Side-chain swaps in a minibinder against a peptidase inhibitor family I36 protein

The target is a peptidase inhibitor family I36 protein from Nonomuraea angiospora.

Target sequence: MAHLMCRVVLAATFASAGLAVPGVAHAGRPDTSCPDSSICGWMRSHGGGAPAVVYEEWEAAGFMYPPVSTVENRTEDPWCFYEQPMFSGRQRRVNPGEMVESLGFRAESAHRTGCIR

Starting binder sequence: MLTKEEIRETIKELAAEPARIWVEDNGGNKGVEEILKIMREPIEEMKKHPEKVRLDLEFYREFAKQLLERVENEELKEQIREIIEELEEILA

A model of the two together, with the target as the first chain:
Amino acid sequence: MAHLMCRVVLAATFASAGLAVPGVAHAGRPDTSCPDSSICGWMRSHGGGAPAVVYEEWEAAGFMYPPVSTVENRTEDPWCFYEQPMFSGRQRRVNPGEMVESLGFRAESAHRTGCIR
Amino acid sequence: MLTKEEIRETIKELAAEPARIWVEDNGGNKGVEEILKIMREPIEEMKKHPEKVRLDLEFYREFAKQLLERVENEELKEQIREIIEELEEILA
């Protein structure tokens, strides 16, 4: 019964239709699968392609599944990623516009607005 | 396919260790004060979108319940009860 995959069900609920803006390129980055104004995560270090998780800028994940090692912050606020649920363990600040190819740990929770501790 | 009961049991299992860590390993009462402070803005933001984040709010509620079982300080217990009551109203 351990590790039932509640978040798999939640991932299906994030299939939002993206707003297509023809001809607009993101400065300094190729077009990615991480939507604007979102937080994205990938399971492995140096992740790419479709994110394993996508969060809206108003969300705060007390428990993230799957855990992520690569993250991208396409919001305007700093975020803090944590190794354990409910913002415990090692932490890493991820600034607006930053992509961190390896957090140094697998994150299981994250919140806006930066690391308070 | 997960049933509602299976989801609730999973949340209970997943919330217990973080609650233990905050009470035992993150500075005792000061650590508990800190996690309650951290939780305020997320709750305020997510309650604006309750259908999209129901599981997240349920996790917060269970985490708070696990804190309440472990914390001895009466002022902190009252703060935790207030958060639980707020979350129950949102999830009702």

Every structure and binding outcome described here is computed, not measured.

1. True or false: Asn26Asp/Phe63Ile loosens binding, given that the binder's loop residue Asn26 grazes target Ser88 and its helix 3 residue Phe63 rests on target Met86? True; predicted binding is far weaker than for the starting design, which remains the incumbent. No reliable pose emerges. Losing the aromatic ring against Met86 may matter, but neither swap is tested alone.

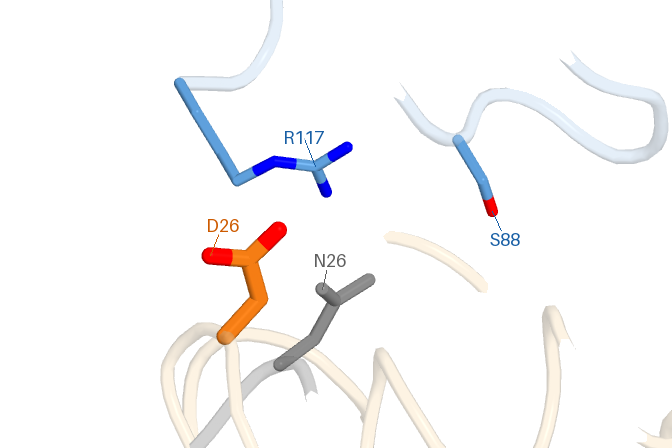
Asn26Asp near target Ser88 and Arg117, with the old side chain gray, the new one orange and target residues blue. Throughout, dashed lines are the polar contacts of just the one model drawn; the text counts only contacts that most of the models share.

2. In binder helix 3, Phe59 lies against target Gly62, Phe63 and Met86, and the binder's own Phe63 also meets Met86. Does Phe59Asp/Phe63Asn lose or gain affinity? It loses a great deal of predicted affinity. The candidate cannot be placed with confidence, plausibly because small polar groups cover this hydrophobic patch poorly.

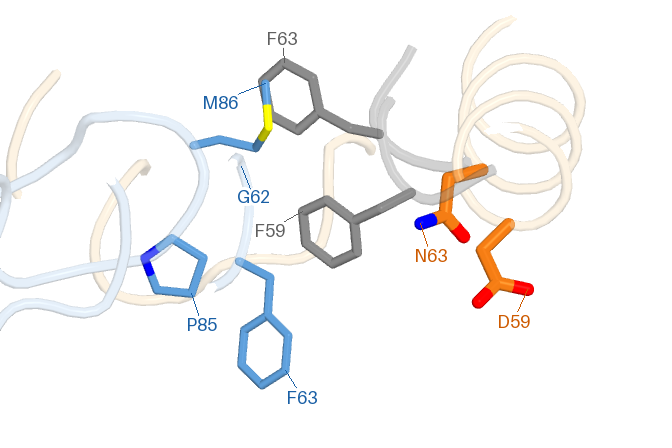
Phe59Asp/Phe63Asn laid onto the incumbent's pose, beside target Gly62, Phe63, Pro85 and Met86.

3. What happens to binding with Asn26Phe/Asp56Asn, which replaces the loop residue brushing target Ser88 and a helix 3 acid close to target Glu59? Predicted binding improves, and this candidate becomes the incumbent. Phe26 leans on target Arg117, while Asn56 touches target Ala61 and hydrogen-bonds to the backbone of Ala60, Gly62 and Phe63. Binder Glu34 gains a salt bridge to target Arg117 as binder Glu45 loses one to Arg112. Trading charge repulsion for hydrogen bonds probably helps, though the two swaps cannot be credited separately.

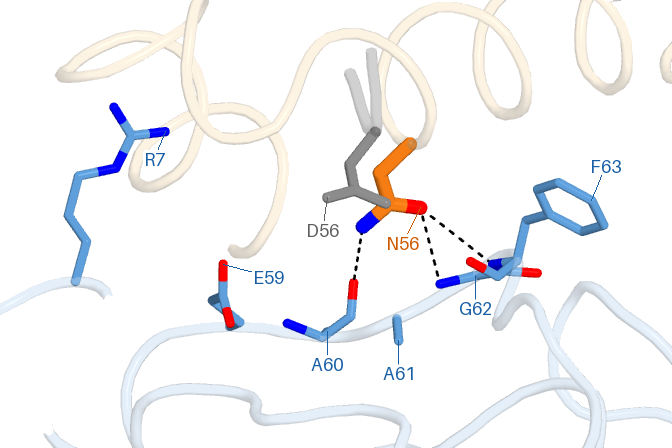
Asp56Asn with target Glu59, Ala60, Ala61, Gly62 and Phe63.

4. Binder Pro18, in helix 1, sits against target Pro85. Does Pro18Asn reduce binding? Yes, it sharply reduces predicted binding. Asn18 still meets Pro85, and binder Ile35 now reaches target Met86, so the contacts do not explain the loss. A polar amide may suit this nonpolar spot less than a proline ring does.

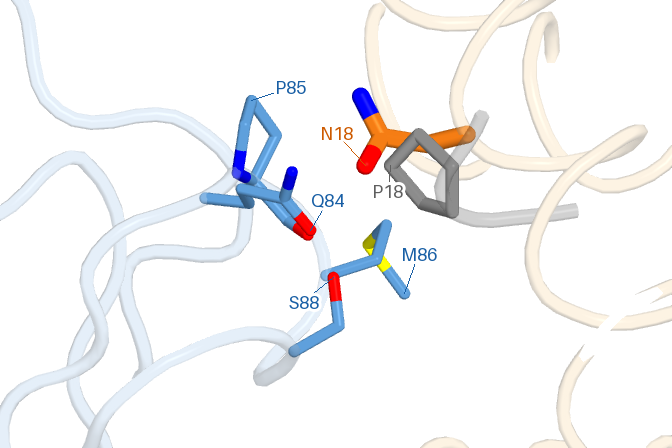
Pro18Asn beside target Gln84, Pro85, Met86 and Ser88.

5. Would ordering Met39Gly, which removes a helix 2 side chain resting on target Met86, give a better binder? No, the prediction is a worse one. Gly39 makes no lasting target contact, although binder Ile35 picks up Met86. Glycine probably leaves a gap and may also destabilize the helix.

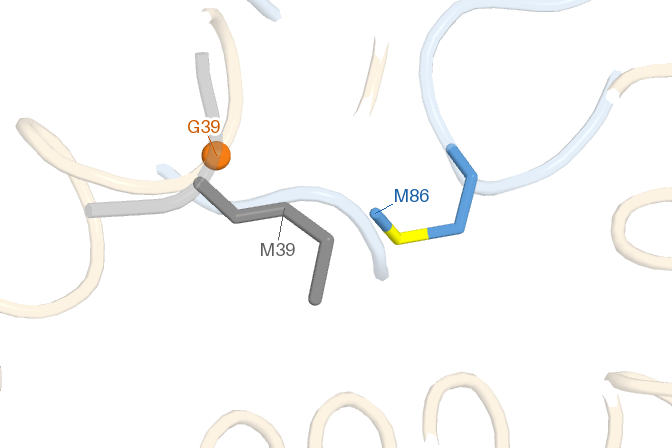
Met39Gly next to target Met86.

6. Binder Ile21, in helix 1, only skims target Gln84 and Ser88. Could Ile21Gln weaken the interaction? Unlikely; predicted binding stays similar, and the swap is not kept. Gln21 hydrogen-bonds to Gln84, but binder Glu34 loses its salt bridge and binder Asn56 its contact with target Ala61. Gain and losses may cancel.

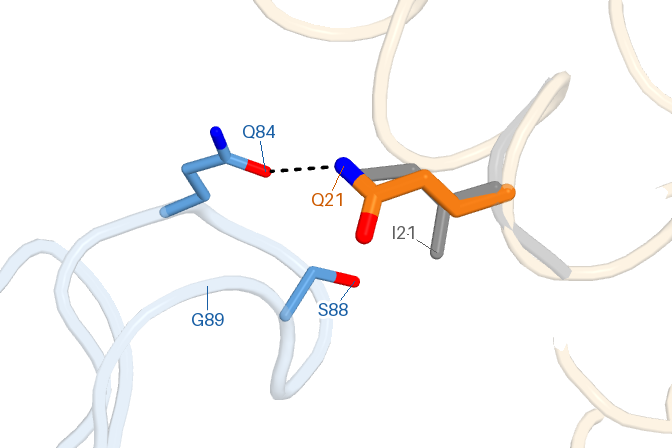
Ile21Gln near target Gln84, Ser88 and Gly89.

7. True or false: Leu55Tyr, at a helix 3 position touching target Phe63, makes the binder hold less tightly? True; it is predicted to bind far less tightly. Tyr55 keeps that contact and adds target Leu4, but the binder shifts, losing its Trp22 hydrogen bond to target Ser88 and its Glu34 salt bridge. The bulkier ring may not fit the original arrangement.

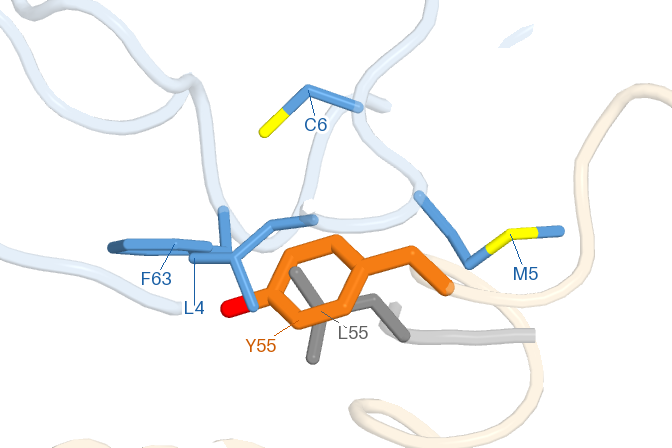
Leu55Tyr with target Leu4, Met5, Cys6 and Phe63.

8. Binder Ile35, in helix 2, contacts target Phe87. Does Ile35Val lose or gain affinity relative to the incumbent? It loses affinity in the prediction. Val35 no longer reaches Phe87 and only brushes target Met86, suggesting that even one carbon's worth of hydrophobic reach matters here.

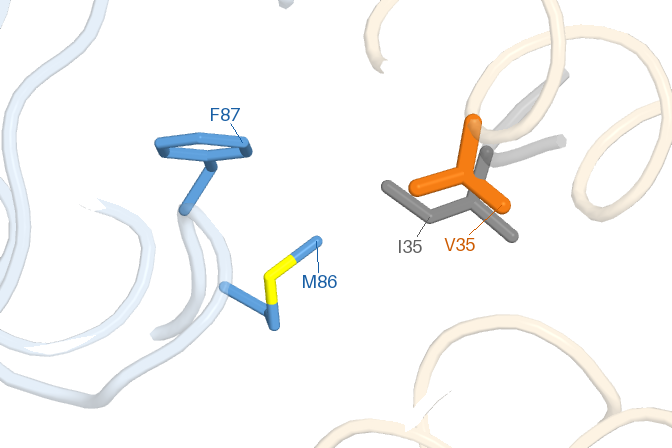
Ile35Val beside target Met86 and Phe87.

9. What happens to binding with Pro18Met/Glu34Trp, which replaces the proline against target Pro85 and the helix 2 glutamate paired with target Arg117? Binding is expected to deteriorate greatly. No dependable pose is found. The lost charge pair, the added bulk or both could be responsible.

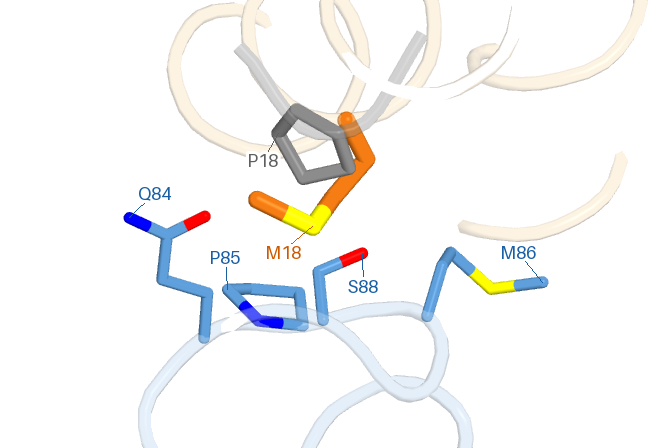
Pro18Met laid onto the incumbent's pose, near target Gln84, Pro85, Met86 and Ser88.

10. Met1, in the binder's N-terminal loop, has no stable contact with the target. Does Met1Leu reduce binding? No, it increases predicted binding, and the swap joins the incumbent. Leu1 nestles against target Met43, Tyr65 and Pro66. Its branched hydrophobic side chain probably helps anchor the chain end on this patch.

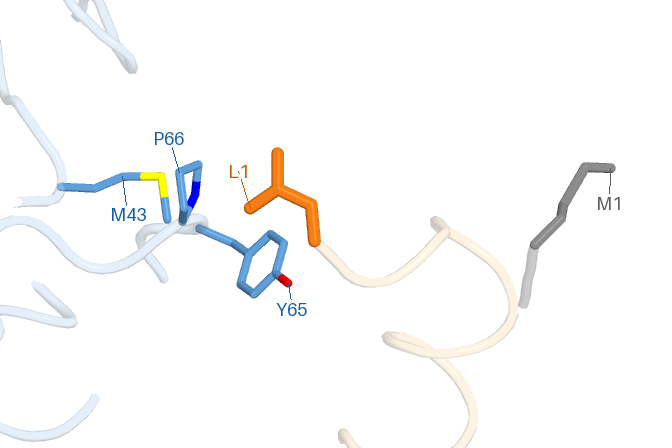
Met1Leu by target Met43, Tyr65 and Pro66, with the old binder laid onto the new pose.

11. Binder Glu45, in helix 2, grazes target Trp58, while binder Asn56 hydrogen-bonds to the target backbone. Would ordering Glu45Phe/Asn56Tyr give a better binder? No, a far worse one is predicted. Phe45 meets target Trp58, Glu59 and Arg112, and Tyr56 meets target Phe14 and Trp58. However, Asn56's hydrogen bonds and binder Leu1's contacts vanish, and the new packing apparently cannot replace them.

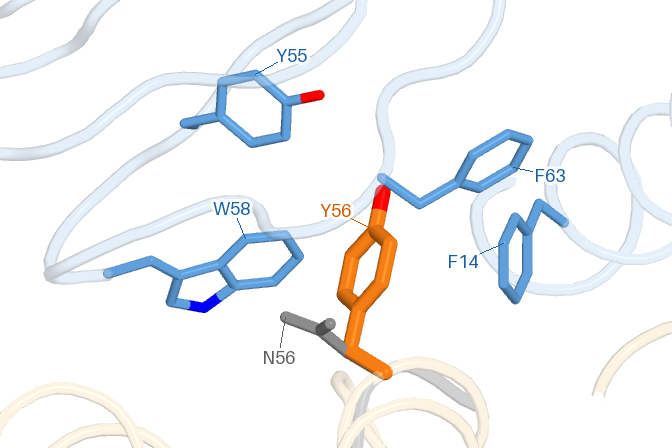
Asn56Tyr by target Phe14, Tyr55, Trp58 and Phe63, with the old binder laid onto the new pose.

12. Binder Leu2, in the N-terminal loop, holds target Tyr65 through packing and a backbone hydrogen bond, and binder Glu34 pairs with target Arg117. Could Leu2Phe/Glu34Arg weaken the interaction? Yes, the modelled interaction is much weaker. Phe2 lies on target Cys6 and Val9 instead, binder Leu1 leaves its patch, and Arg34 merely skims target Ile116. Both the displaced chain end and the reversed charge near Arg117 are plausible causes.

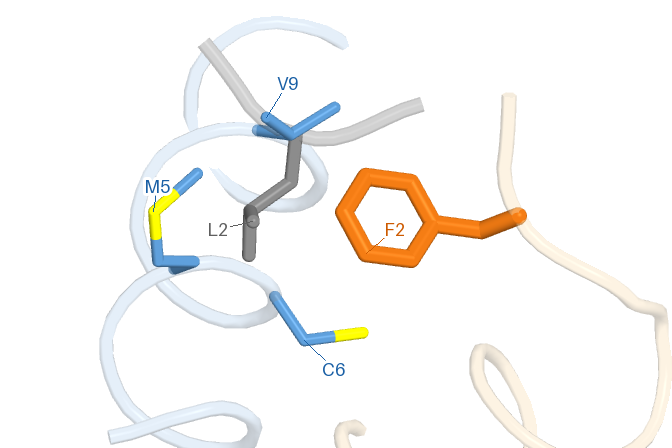
Leu2Phe by target Met5, Cys6 and Val9, with the old binder laid onto the new pose.

13. True or false: Ile38Glu/Leu55Asn loosens binding, given that Ile38 in binder helix 2 touches target Phe87 and Ile116, and binder Leu55 touches target Phe63? True; predicted binding falls steeply. The candidate has no convincing pose, perhaps because both swaps bring polar groups to nonpolar surfaces.

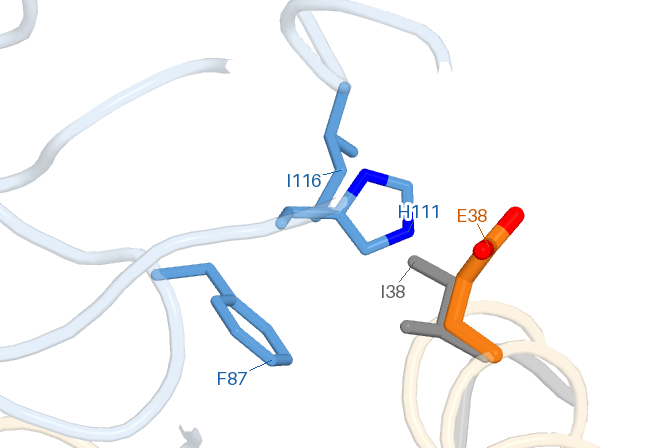
Ile38Glu laid onto the incumbent's pose, near target Phe87, His111 and Ile116.

14. In binder helix 3, Val53 contacts target Trp58, while Tyr60 rests on target Gly62 and Met86 and hydrogen-bonds to the backbone of Ala60. Does Val53Ile/Tyr60Leu lose or gain affinity? It suffers a large predicted loss. No pose is trustworthy. Leucine lacks tyrosine's ring and hydroxyl, a likely cost, though crowding by Ile53 cannot be excluded.

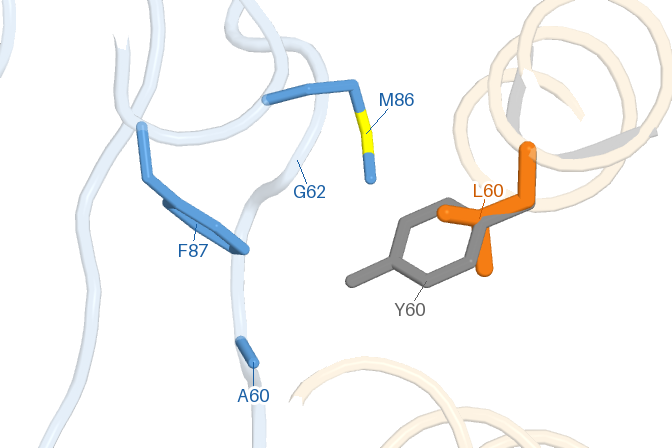
Tyr60Leu laid onto the incumbent's pose, near target Ala60, Gly62, Met86 and Phe87.

15. Lys52, in binder helix 3, pairs with target Glu56 and lies along Trp58, while binder Asn56 bonds to the target backbone. What happens with Lys52Asn/Asn56Tyr? Computed binding deteriorates severely. Asn52 has no lasting contact, and Tyr56 meets target Phe63 and Met64 and hydrogen-bonds to the backbone of Tyr65. The binder shifts, losing N-terminal packing on target Tyr65 and Pro66. Tyrosine may be too large here, but both candidates carrying it include a second swap.

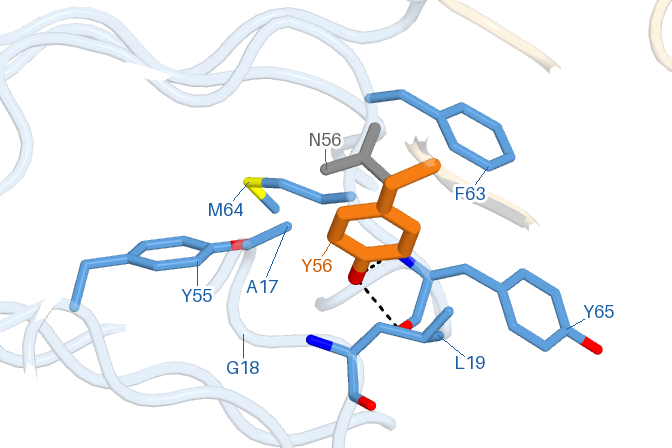
Asn56Tyr by target Phe63, Met64 and Tyr65, with the old binder laid onto the new pose.

16. Binder Thr3, in the N-terminal loop, makes no consistent target contact, and Leu14 in helix 1 touches target Phe63. Does Thr3Ser/Leu14Arg reduce binding? No, predicted binding increases, and this candidate becomes the incumbent. Arg14 keeps the Phe63 contact and adds a salt bridge to target Glu108, while Ser3 stays unengaged. The new charge pair is the likelier explanation, although it is not tested alone.

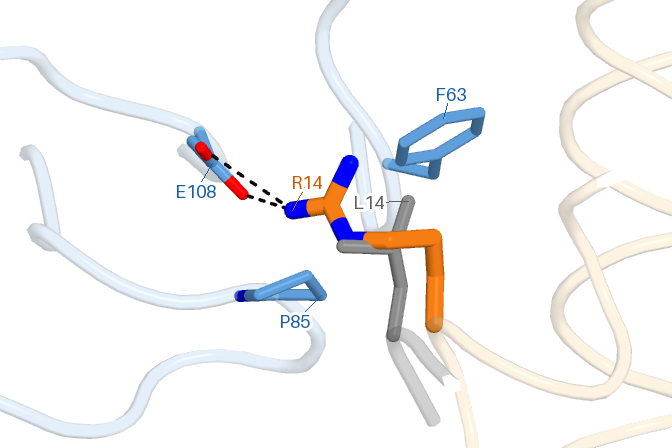
Leu14Arg with target Phe63, Pro85 and Glu108.

The best design overall carries Met1Leu/Thr3Ser/Leu14Arg/Asn26Phe/Asp56Asn. It is predicted to bind far better than the start, with a confidently modelled interface.

Final sequence: LLSKEEIRETIKERAAEPARIWVEDFGGNKGVEEILKIMREPIEEMKKHPEKVRLNLEFYREFAKQLLERVENEELKEQIREIIEELEEILA

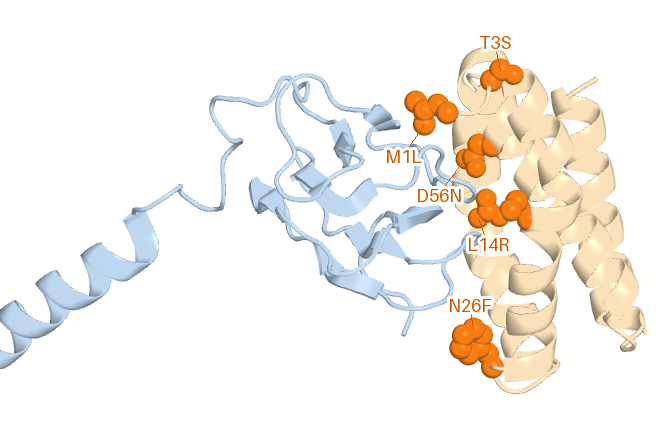
The final complex, with the target pale blue, the binder pale orange and side chains that differ from the start as orange spheres.

The predictions favor a binder that covers target Phe63, Pro85, Met86 and Phe87 with nonpolar side chains. Single swaps support keeping binder Pro18, Ile35, Met39 and Leu55. Paired swaps suggest, less directly, keeping Ile38 and the aromatic rings at binder positions 59, 60 and 63.

Around this core, the favored designs place leucine at position 1, phenylalanine at 26, and a small neutral amide at 56 to bond with the target backbone. They also match charges, pairing binder Arg14, Glu34 and Lys52 with target Glu108, Arg117 and Glu56, respectively. Binder position 21 tolerates glutamine. The predictions argue against shrinking the core side chains or making them polar, and against tyrosine at 55. With less certainty, they also disfavor tyrosine at 56 and giving up the acid at 34.